# Editing a minibinder against an Aeromonas Imm50 family immunity protein

The target is an Imm50 family immunity protein from Aeromonas.

Target sequence: MWFKNAIGNDKVKFMFDNELILSDMILVDFFIERQADLKLKFICRRLPAKIPKKWVVSNVRSFFLVVTFGDVFESEIIGRKYDFTCSPSIISAKDRSEIIINSGEFRLHCVSKFLTIESITACL

Starting binder sequence: SYTEEDFDNGIIRLKLVKNEKGRLIPELDKDGEPALSLSQALELAKKLPEPIARAIIEKYKNFYQ

Modelled complex:
Amino acid sequence: MWFKNAIGNDKVKFMFDNELILSDMILVDFFIERQADLKLKFICRRLPAKIPKKWVVSNVRSFFLVVTFGDVFESEIIGRKYDFTCSPSIISAKDRSEIIINSGEFRLHCVSKFLTIESITACL
Amino acid sequence: SYTEEDFDNGIIRLKLVKNEKGRLIPELDKDGEPALSLSQALELAKKLPEPIARAIIEKYKNFYQ
């Protein structure tokens, strides 16, 4: 589970029964905040098997995932072209979290002390 | 990782590191200047998705101010 040591991972437990796969995603927003925080917003187009009842009633087909990599040690962006969709690789360990995004001729790598799941909200 | 071939092909690398004050800044060369110049950062921004481009431009503007 990529979110195992993420702050706010109870959102994944209660909403999705701890099933959330990072595939078929679009990176739609990117912020460098405070002194050393990196916030990413994704559209997730692959729904988990279990979803909130309100989402079923509203025929929700995608959702936003907002995460923050807190107290970043380093981040590297290498690129020429971004192919719009990605399947990020995230690891959350006790004092180290990491994200790698590869999409076409674009690579992003970030290493931080914390990972926070800020929000999970339906695209209406 | 970034390679000599990537450089020869015009692929640009931006690296951000946390300094001794705890602030995320562009990687500096031995002379204390960003390894990627402001002009190079602006050229990289033209090739990236808008949210990433915006964040890079703001980080560089704030560093020089």

All structures and binding effects described here are computed predictions, not measurements.

## Candidate 1: serine 1 to threonine, leucine 24 to alanine

Binder Ser1 makes no lasting target contact. Leu24, on the binder's second strand, forms a backbone hydrogen bond with target Gln35 and rests against Ala36 and Val72.

As modeled, these edits appear to impair binding, so the starting design stays. No reliable bound structure emerges. Alanine may be too short to cover that nonpolar patch, though neither edit is tested alone.

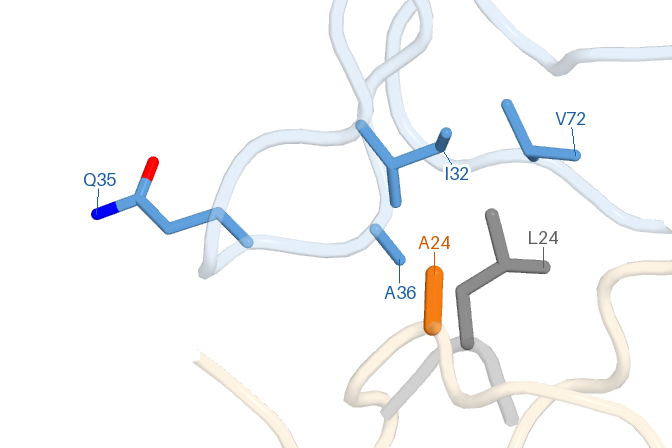
Leucine 24 to alanine near target Ile32, Gln35, Ala36 and Val72, with the old side chain gray, the new one orange and target residues blue. Each close-up shows one of several predicted models, with close polar atoms joined by dashes; the text goes by what most predictions agree on, which may be fewer bonds.

## Candidate 2: glycine 22 to alanine, leucine 48 to arginine

Gly22, on the binder's second strand, grazes target Gln35 and Ala36. Binder loop residue Leu48 lies against target Phe106.

The pair seems to diminish predicted affinity and is dropped. The binder's placement is uncertain; alanine might restrict the backbone, or charged arginine might suit the aromatic neighbor poorly.

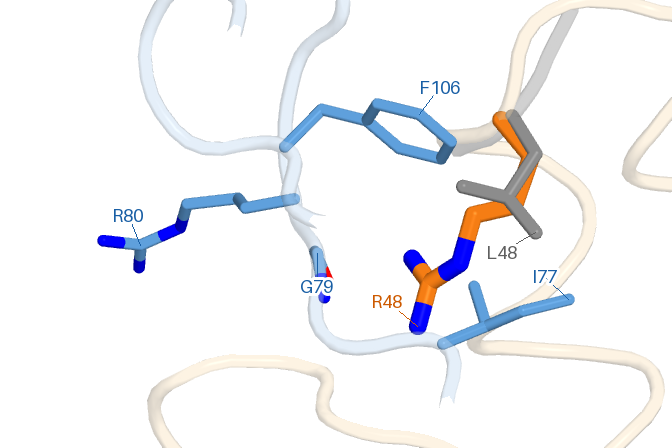
Leucine 48 to arginine, overlaid on the earlier pose, with target Ile77, Gly79, Arg80 and Phe106.

## Candidate 3: asparagine 9 to lysine, isoleucine 52 to leucine

Asn9, in the binder's first helix, makes a backbone hydrogen bond to target Arg80. Ile52, in its third helix, contacts target Leu27, Phe30 and Phe106.

Our model estimates that the edits greatly boost binding, and both carry forward. Lys9 keeps the backbone bond, while Leu52 meets target Phe30, Arg80, Lys81 and Phe106. Binder Leu48 shifts to target Arg80, and binder Pro51 to target Tyr82. This suggests the third helix settles differently, but either edit could supply the gain.

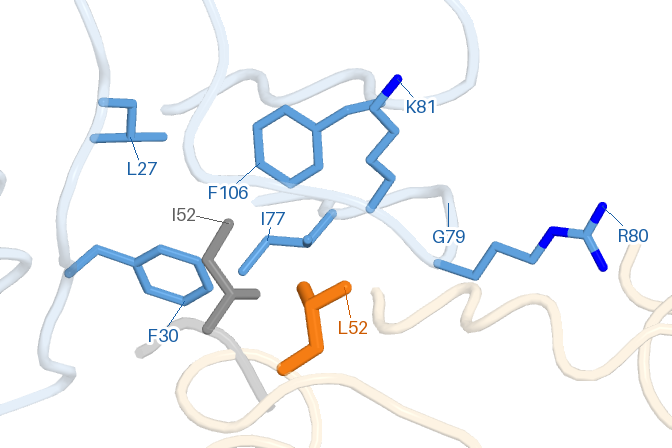
Isoleucine 52 to leucine among target Leu27, Phe30, Arg80, Lys81 and Phe106.

## Candidate 4: leucine 16 to isoleucine, glutamate 58 to glutamine

Leu16, on the binder's first strand, pairs backbone to backbone with target Ser75. Glu58, in its third helix, brushes target Ile32.

The modeled pair appears to impair binding severely against the best design so far and is discarded. With no dependable complex, the contacts offer no explanation.

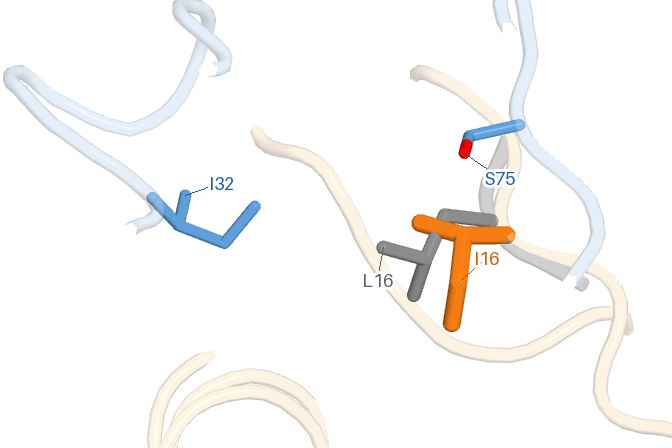
Leucine 16 to isoleucine beside target Ile32 and Ser75.

## Candidate 5: isoleucine 12 to alanine, arginine 54 to lysine

Binder Ile12, on the first strand, touches target Gly79 and bonds to its backbone. Third-helix Arg54 forms a salt bridge with target Asp29, hydrogen-bonds to the Phe30 backbone and leans on Phe31.

The edits seem to diminish predicted affinity and are not kept. Ala12 retains only the backbone bond, and Lys54 holds no stable contact. Lysine probably cannot reproduce the several interactions of arginine's broad, flat tip, and the smaller alanine may also cost packing.

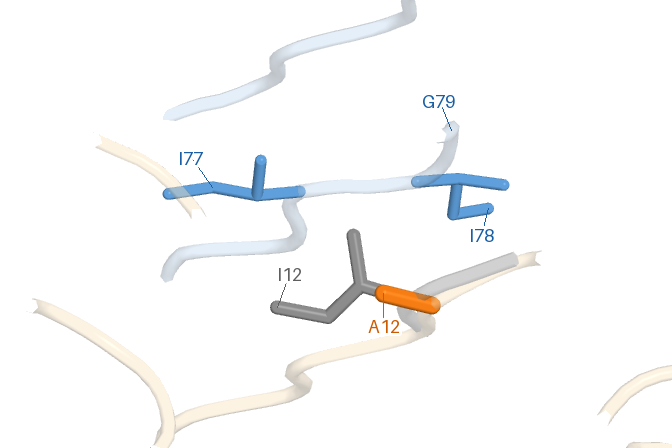
Isoleucine 12 to alanine beside target Ile77, Ile78 and Gly79.

## Candidate 6: leucine 16 to isoleucine, leucine 52 to isoleucine

Binder Leu16 pairs with target Ser75, while binder Leu52 contacts target Phe30, Arg80, Lys81 and Phe106.

Our model estimates sharply diminished binding, so both leucines stay. The bound arrangement is unresolved. Both edits preserve size and hydrophobicity, so side-chain shape in this particular setting may matter.

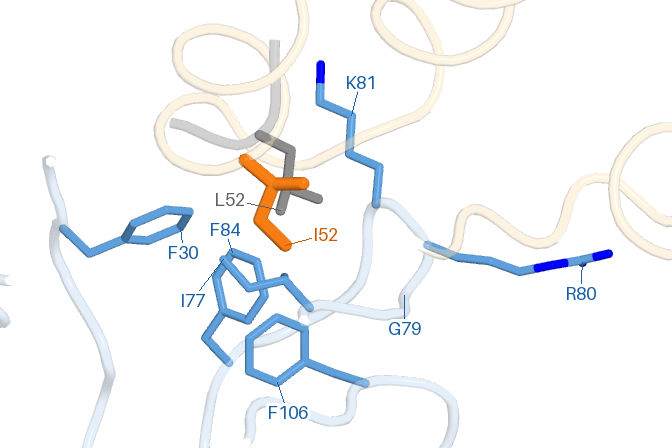
Leucine 52 to isoleucine among target Phe30, Arg80, Lys81 and Phe106.

## Candidate 7: leucine 14 to isoleucine, leucine 16 to phenylalanine

These first-strand binder leucines bond to the backbones of target Ile77 and Ser75, respectively.

In the model, replacing them appears to impair binding greatly, and the candidate is set aside. Both backbone bonds survive and some contacts form elsewhere, but binder Ile12, Leu48 and Pro51 lose packing against target Gly79, Arg80 and Tyr82. The new shapes may shift the binder despite intact strand pairing.

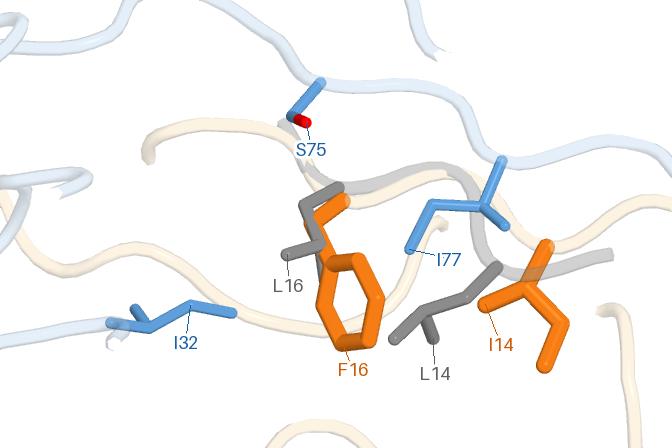
Leucine 14 to isoleucine and leucine 16 to phenylalanine, with target Ile32, Ser75 and Ile77.

## Candidate 8: arginine 13 to asparagine, leucine 14 to phenylalanine

On the binder's first strand, Arg13 forms a salt bridge with target Glu76 and touches Ile78. Binder Leu14 pairs with target Ile77.

The edits seem to diminish predicted affinity steeply and are dropped. No trustworthy complex results. Lost charge pairing or crowding by the ring could be responsible.

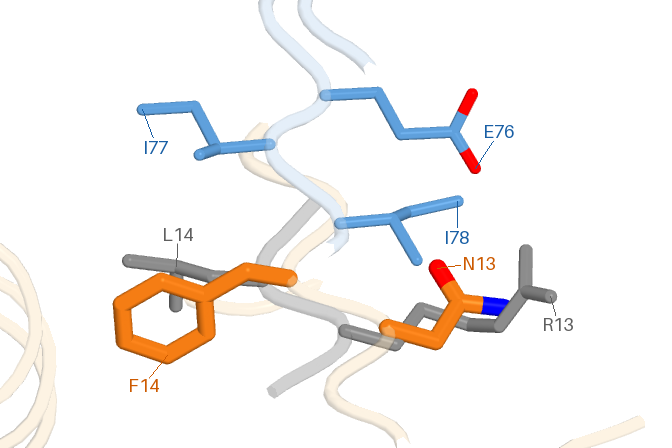
Arginine 13 to asparagine and leucine 14 to phenylalanine, with target Glu76, Ile77 and Ile78.

## Candidate 9: glycine 22 to asparagine, arginine 23 to tyrosine

Both second-strand binder residues skim target Gln35, and the glycine also grazes target Ala36.

Our model estimates a large loss of binding, so neither edit stays. It cannot place the binder reliably. Since the original contacts are light, a disturbed local fold is one possible cause.

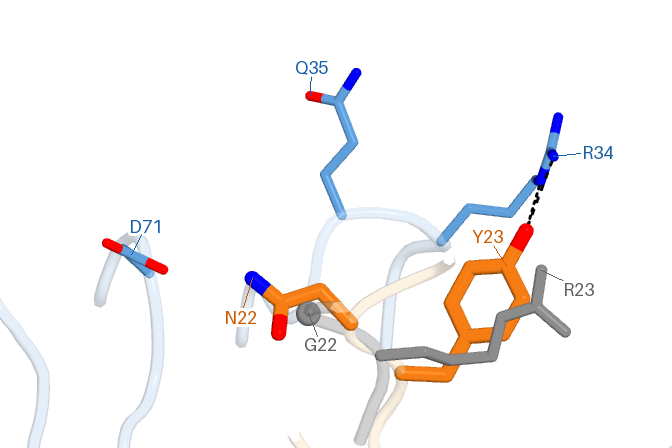
Glycine 22 to asparagine and arginine 23 to tyrosine, with target Arg34, Gln35 and Asp71.

## Candidate 10: leucine 16 to glutamine, glycine 22 to alanine

Binder Leu16 pairs with target Ser75, and binder Gly22 lightly meets target Gln35 and Ala36.

This modeled combination appears to impair binding severely and is discarded. Its contacts are uncertain. Polar glutamine may weaken packing, and the repeated losses when Gly22 changes suggest, without isolating it, that glycine's backbone freedom matters.

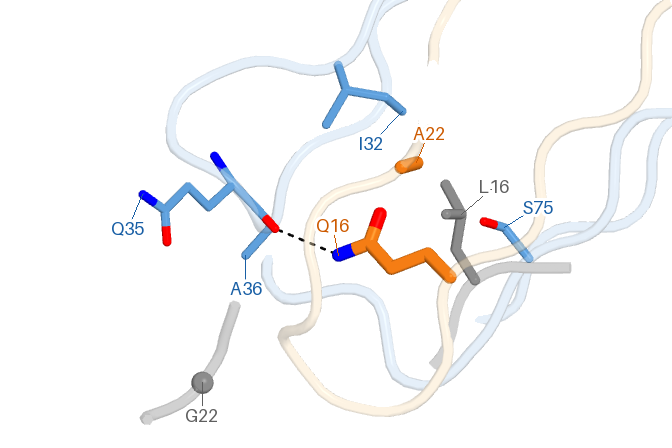
Leucine 16 to glutamine and glycine 22 to alanine, with target Ile32, Gln35, Ala36 and Ser75.

## Candidate 11: isoleucine 12 to valine, alanine 55 to leucine

Binder Ile12 touches and pairs with target Gly79. Ala55, in the binder's third helix, scarcely reaches target Phe30 and Ile32.

The edits seem to enhance predicted affinity, and both carry forward. Val12 keeps the backbone bond, both new side chains reach target Ile77, and binder Leu24 gains target Ile32. Better nonpolar packing plausibly outweighs the lost salt bridge from binder Arg13 to target Glu76.

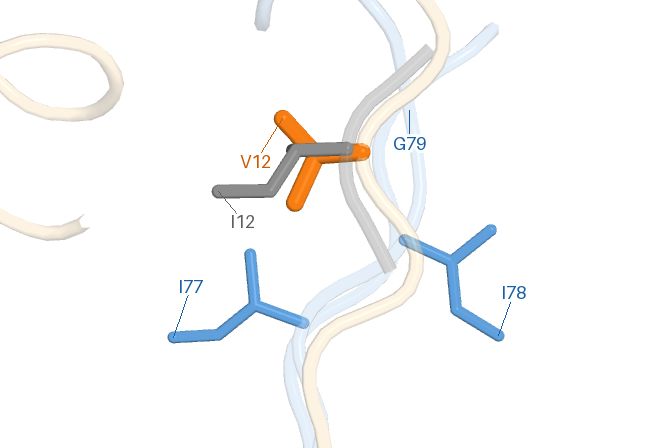
Isoleucine 12 to valine beside target Ile77, Ile78 and Gly79.

## Candidate 12: leucine 16 to isoleucine, leucine 48 to glutamine

Binder Leu16 now touches target Ile32 as well as pairing with Ser75. Binder Leu48 rests on target Arg80.

Our model estimates that the edits boost binding, making this the best design so far. Ile16 keeps those contacts and adds packing against Ser75, while Gln48 hydrogen-bonds to target Tyr82. Binder Lys18 gains a backbone bond to target Phe73, although binder Leu24 loses its bond to Gln35. Ile16 also features in candidates 4 and 6, so the gain may come from glutamine's polar contact or depend on the changed surroundings.

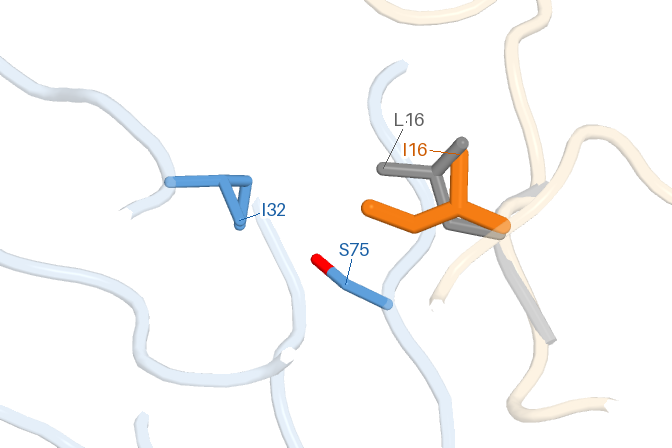
Leucine 16 to isoleucine with target Ile32 and Ser75.

## Candidate 13: leucine 14 to lysine, arginine 23 to tyrosine, lysine 59 to glutamate

Binder Leu14 pairs with target Ile77, Arg23 skims target Gln35, and third-helix Lys59 lies against target Ile32.

As modeled, the trio appears to impair binding greatly and is dropped. Lys14 keeps the backbone bond and Tyr23 settles against Gln35, but Glu59 hardly reaches Ile32. Binder Ile16 loses target Ile32, and binder Lys18 its bond to Phe73. New charges near nonpolar target residues may unsettle the strand.

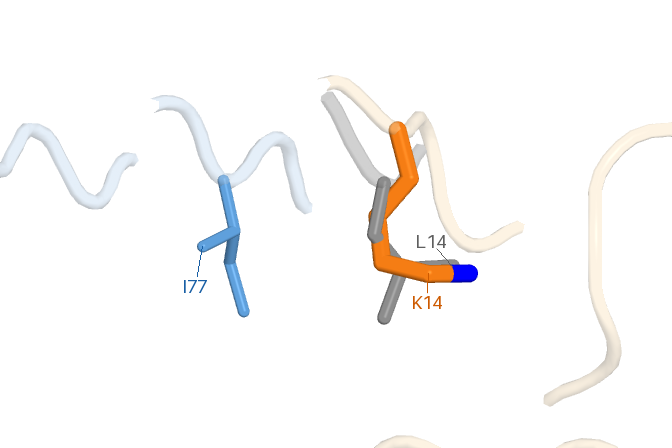
Leucine 14 to lysine beside target Ile77.

## Candidate 14: leucine 52 to isoleucine, arginine 54 to aspartate

Binder Leu52 now contacts target Phe30, Ile77 and Tyr82. Binder Arg54 engages target Asp29 and the Phe30 backbone.

The pair seems to diminish predicted affinity sharply and is not kept. Ile52 meets target Phe30 and Phe106, Asp54 has no lasting contact, and binder Gln48 loses its hydrogen bond. A likely cause is exchanging attraction to Asp29 for repulsion.

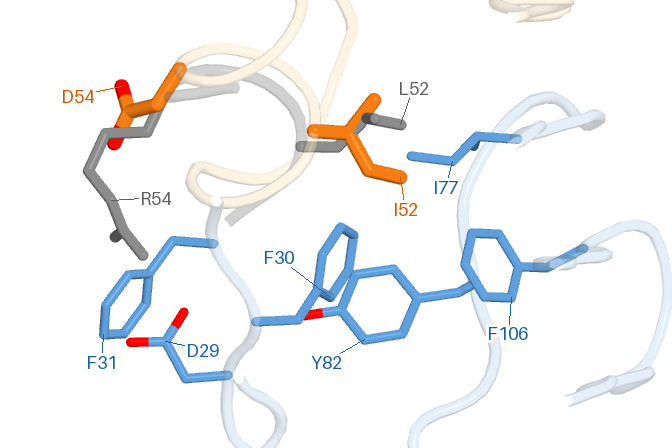
Leucine 52 to isoleucine and arginine 54 to aspartate, with target Asp29, Phe30, Tyr82 and Phe106.

## Candidate 15: isoleucine 16 to valine, leucine 52 to asparagine, lysine 59 to arginine

Binder Ile16 and Lys59 both touch target Ile32, and the former also holds Ser75. Binder Leu52 sits among target Phe30, Ile77 and Tyr82.

Our model estimates greatly diminished binding, so the edits are discarded. No credible complex emerges. Burying polar asparagine in a hydrophobic patch is a plausible cost, though the other edits may contribute.

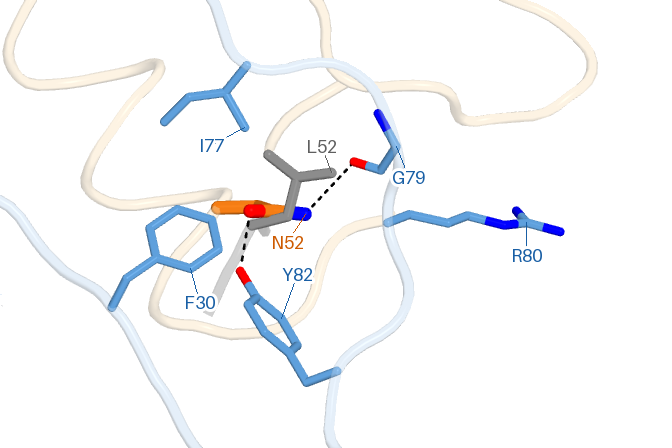
Leucine 52 to asparagine among target Phe30, Ile77 and Tyr82.

## Candidate 16: aspartate 8 to glutamate, arginine 23 to lysine, leucine 52 to isoleucine

Asp8, in the binder's first helix, has no stable target contact. Binder Arg23 grazes target Gln35, and binder Leu52 contacts target Phe30, Ile77 and Tyr82.

The modeled edits appear to enhance binding, and all carry forward. Glu8 stays unengaged, Lys23 rests against Gln35, and Ile52 meets target Phe30, Tyr82 and Phe84. This aromatic cluster may suit isoleucine, but given candidates 6 and 14, any benefit probably depends on the surrounding sequence.

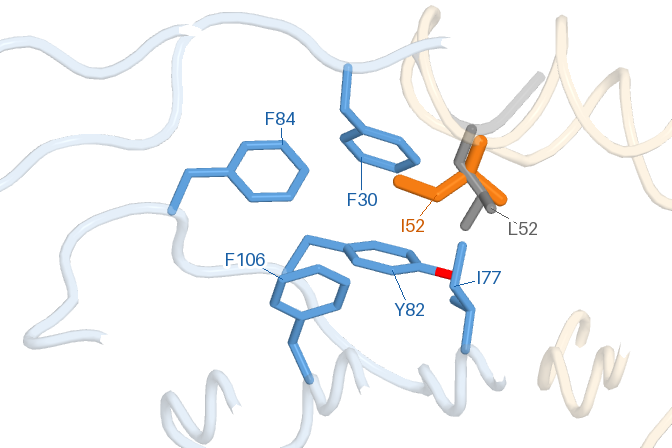
Leucine 52 to isoleucine among target Phe30, Ile77, Tyr82 and Phe84.

## Candidate 17: isoleucine 11 to glutamine, proline 51 to phenylalanine

Binder loop residue Ile11 leans on target Arg80. Pro51, early in the binder's third helix, touches target Phe30.

The edits seem to diminish predicted affinity severely and are dropped. The binder's position is unclear. A bulky ring replacing compact proline may crowd the interface, while glutamine may weaken packing.

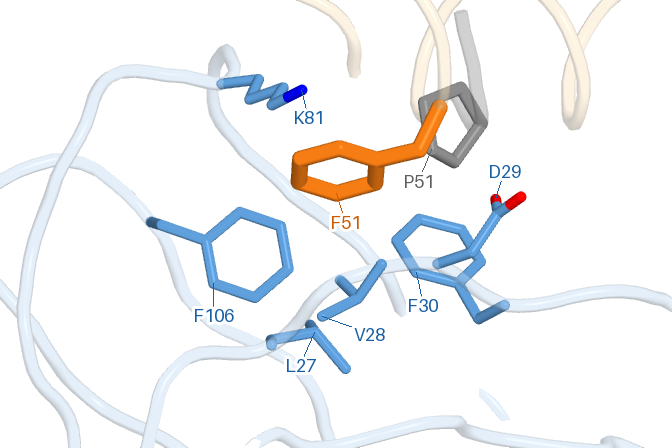
Proline 51 to phenylalanine near target Leu27, Asp29, Phe30 and Phe106.

## Candidate 18: lysine 21 to leucine, leucine 24 to phenylalanine

Binder loop residue Lys21 brushes target Gln35. Binder Leu24 nestles against target Ile32, Ala36 and Val72.

Our model estimates much weaker binding, so neither edit stays. No dependable structure shows why, but phenylalanine may be too large for the site.

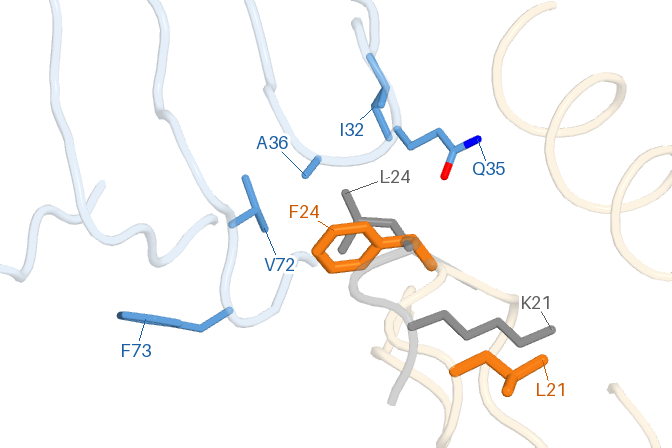
Lysine 21 to leucine and leucine 24 to phenylalanine, with target Ile32, Gln35, Ala36 and Val72.

## Candidate 19: lysine 18 to glutamine, leucine 24 to glutamate, proline 49 to methionine

Lys18, on the binder's first strand, forms a salt bridge with target Asp71 and pairs with Phe73. Binder Leu24 covers target Ile32, Ala36 and Val72, and binder loop residue Pro49 touches target Tyr82 and Phe84.

In the model, the trio appears to impair binding greatly and is discarded. The new contacts are unresolved. Removing a salt bridge, burying a charge and loosening the loop could each contribute.

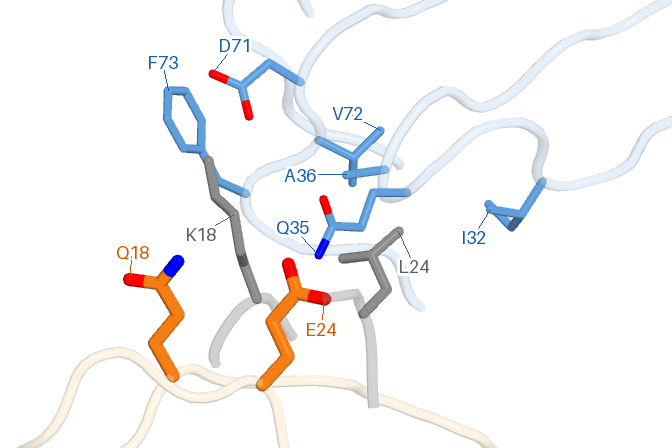
Lysine 18 to glutamine and leucine 24 to glutamate, overlaid on the earlier pose, with target Ile32, Ala36, Asp71, Val72 and Phe73.

## The resulting design

Candidate 16 is the overall best, with far better predicted binding than the start. It carries Glu8, Lys9, Val12, Ile16, Lys23, Gln48 and Leu55, with position 52 back at isoleucine.

Final binder sequence: SYTEEDFEKGIVRLKIVKNEKGKLIPELDKDGEPALSLSQALELAKKQPEPIARLIIEKYKNFYQ

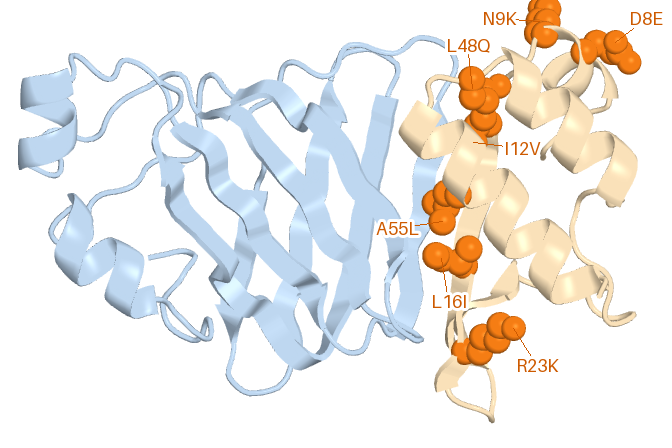
The final complex, with the target pale blue, the binder pale orange and side chains differing from the start as orange spheres.

## What this target wants from a binder

The predictions favor a strand whose positions 12, 14, 16 and 18 pair with the backbones of target Gly79, Ile77, Ser75 and Phe73. They favor medium-sized aliphatic side chains at the first three, and lysine at 18 facing target Asp71.

Nonpolar packing surrounds this strand. The preferred binder has leucine at 24 against target Ile32, Ala36 and Val72, with Lys59 also on Ile32. Prolines at 49 and 51, with isoleucine or leucine at 52 depending on context, cover target Phe30, Tyr82 and Phe84. The favored polar contacts join binder Arg54 to target Asp29 and binder Gln48 to target Tyr82.

The predictions disfavor replacing binder Gly22 or Arg54, aromatic rings at 14, 16, 23, 24 or 51, polar or charged side chains at 14, 16, 24 or 52, and alanine at 24. Because every candidate combines edits, each of these preferences remains an inference.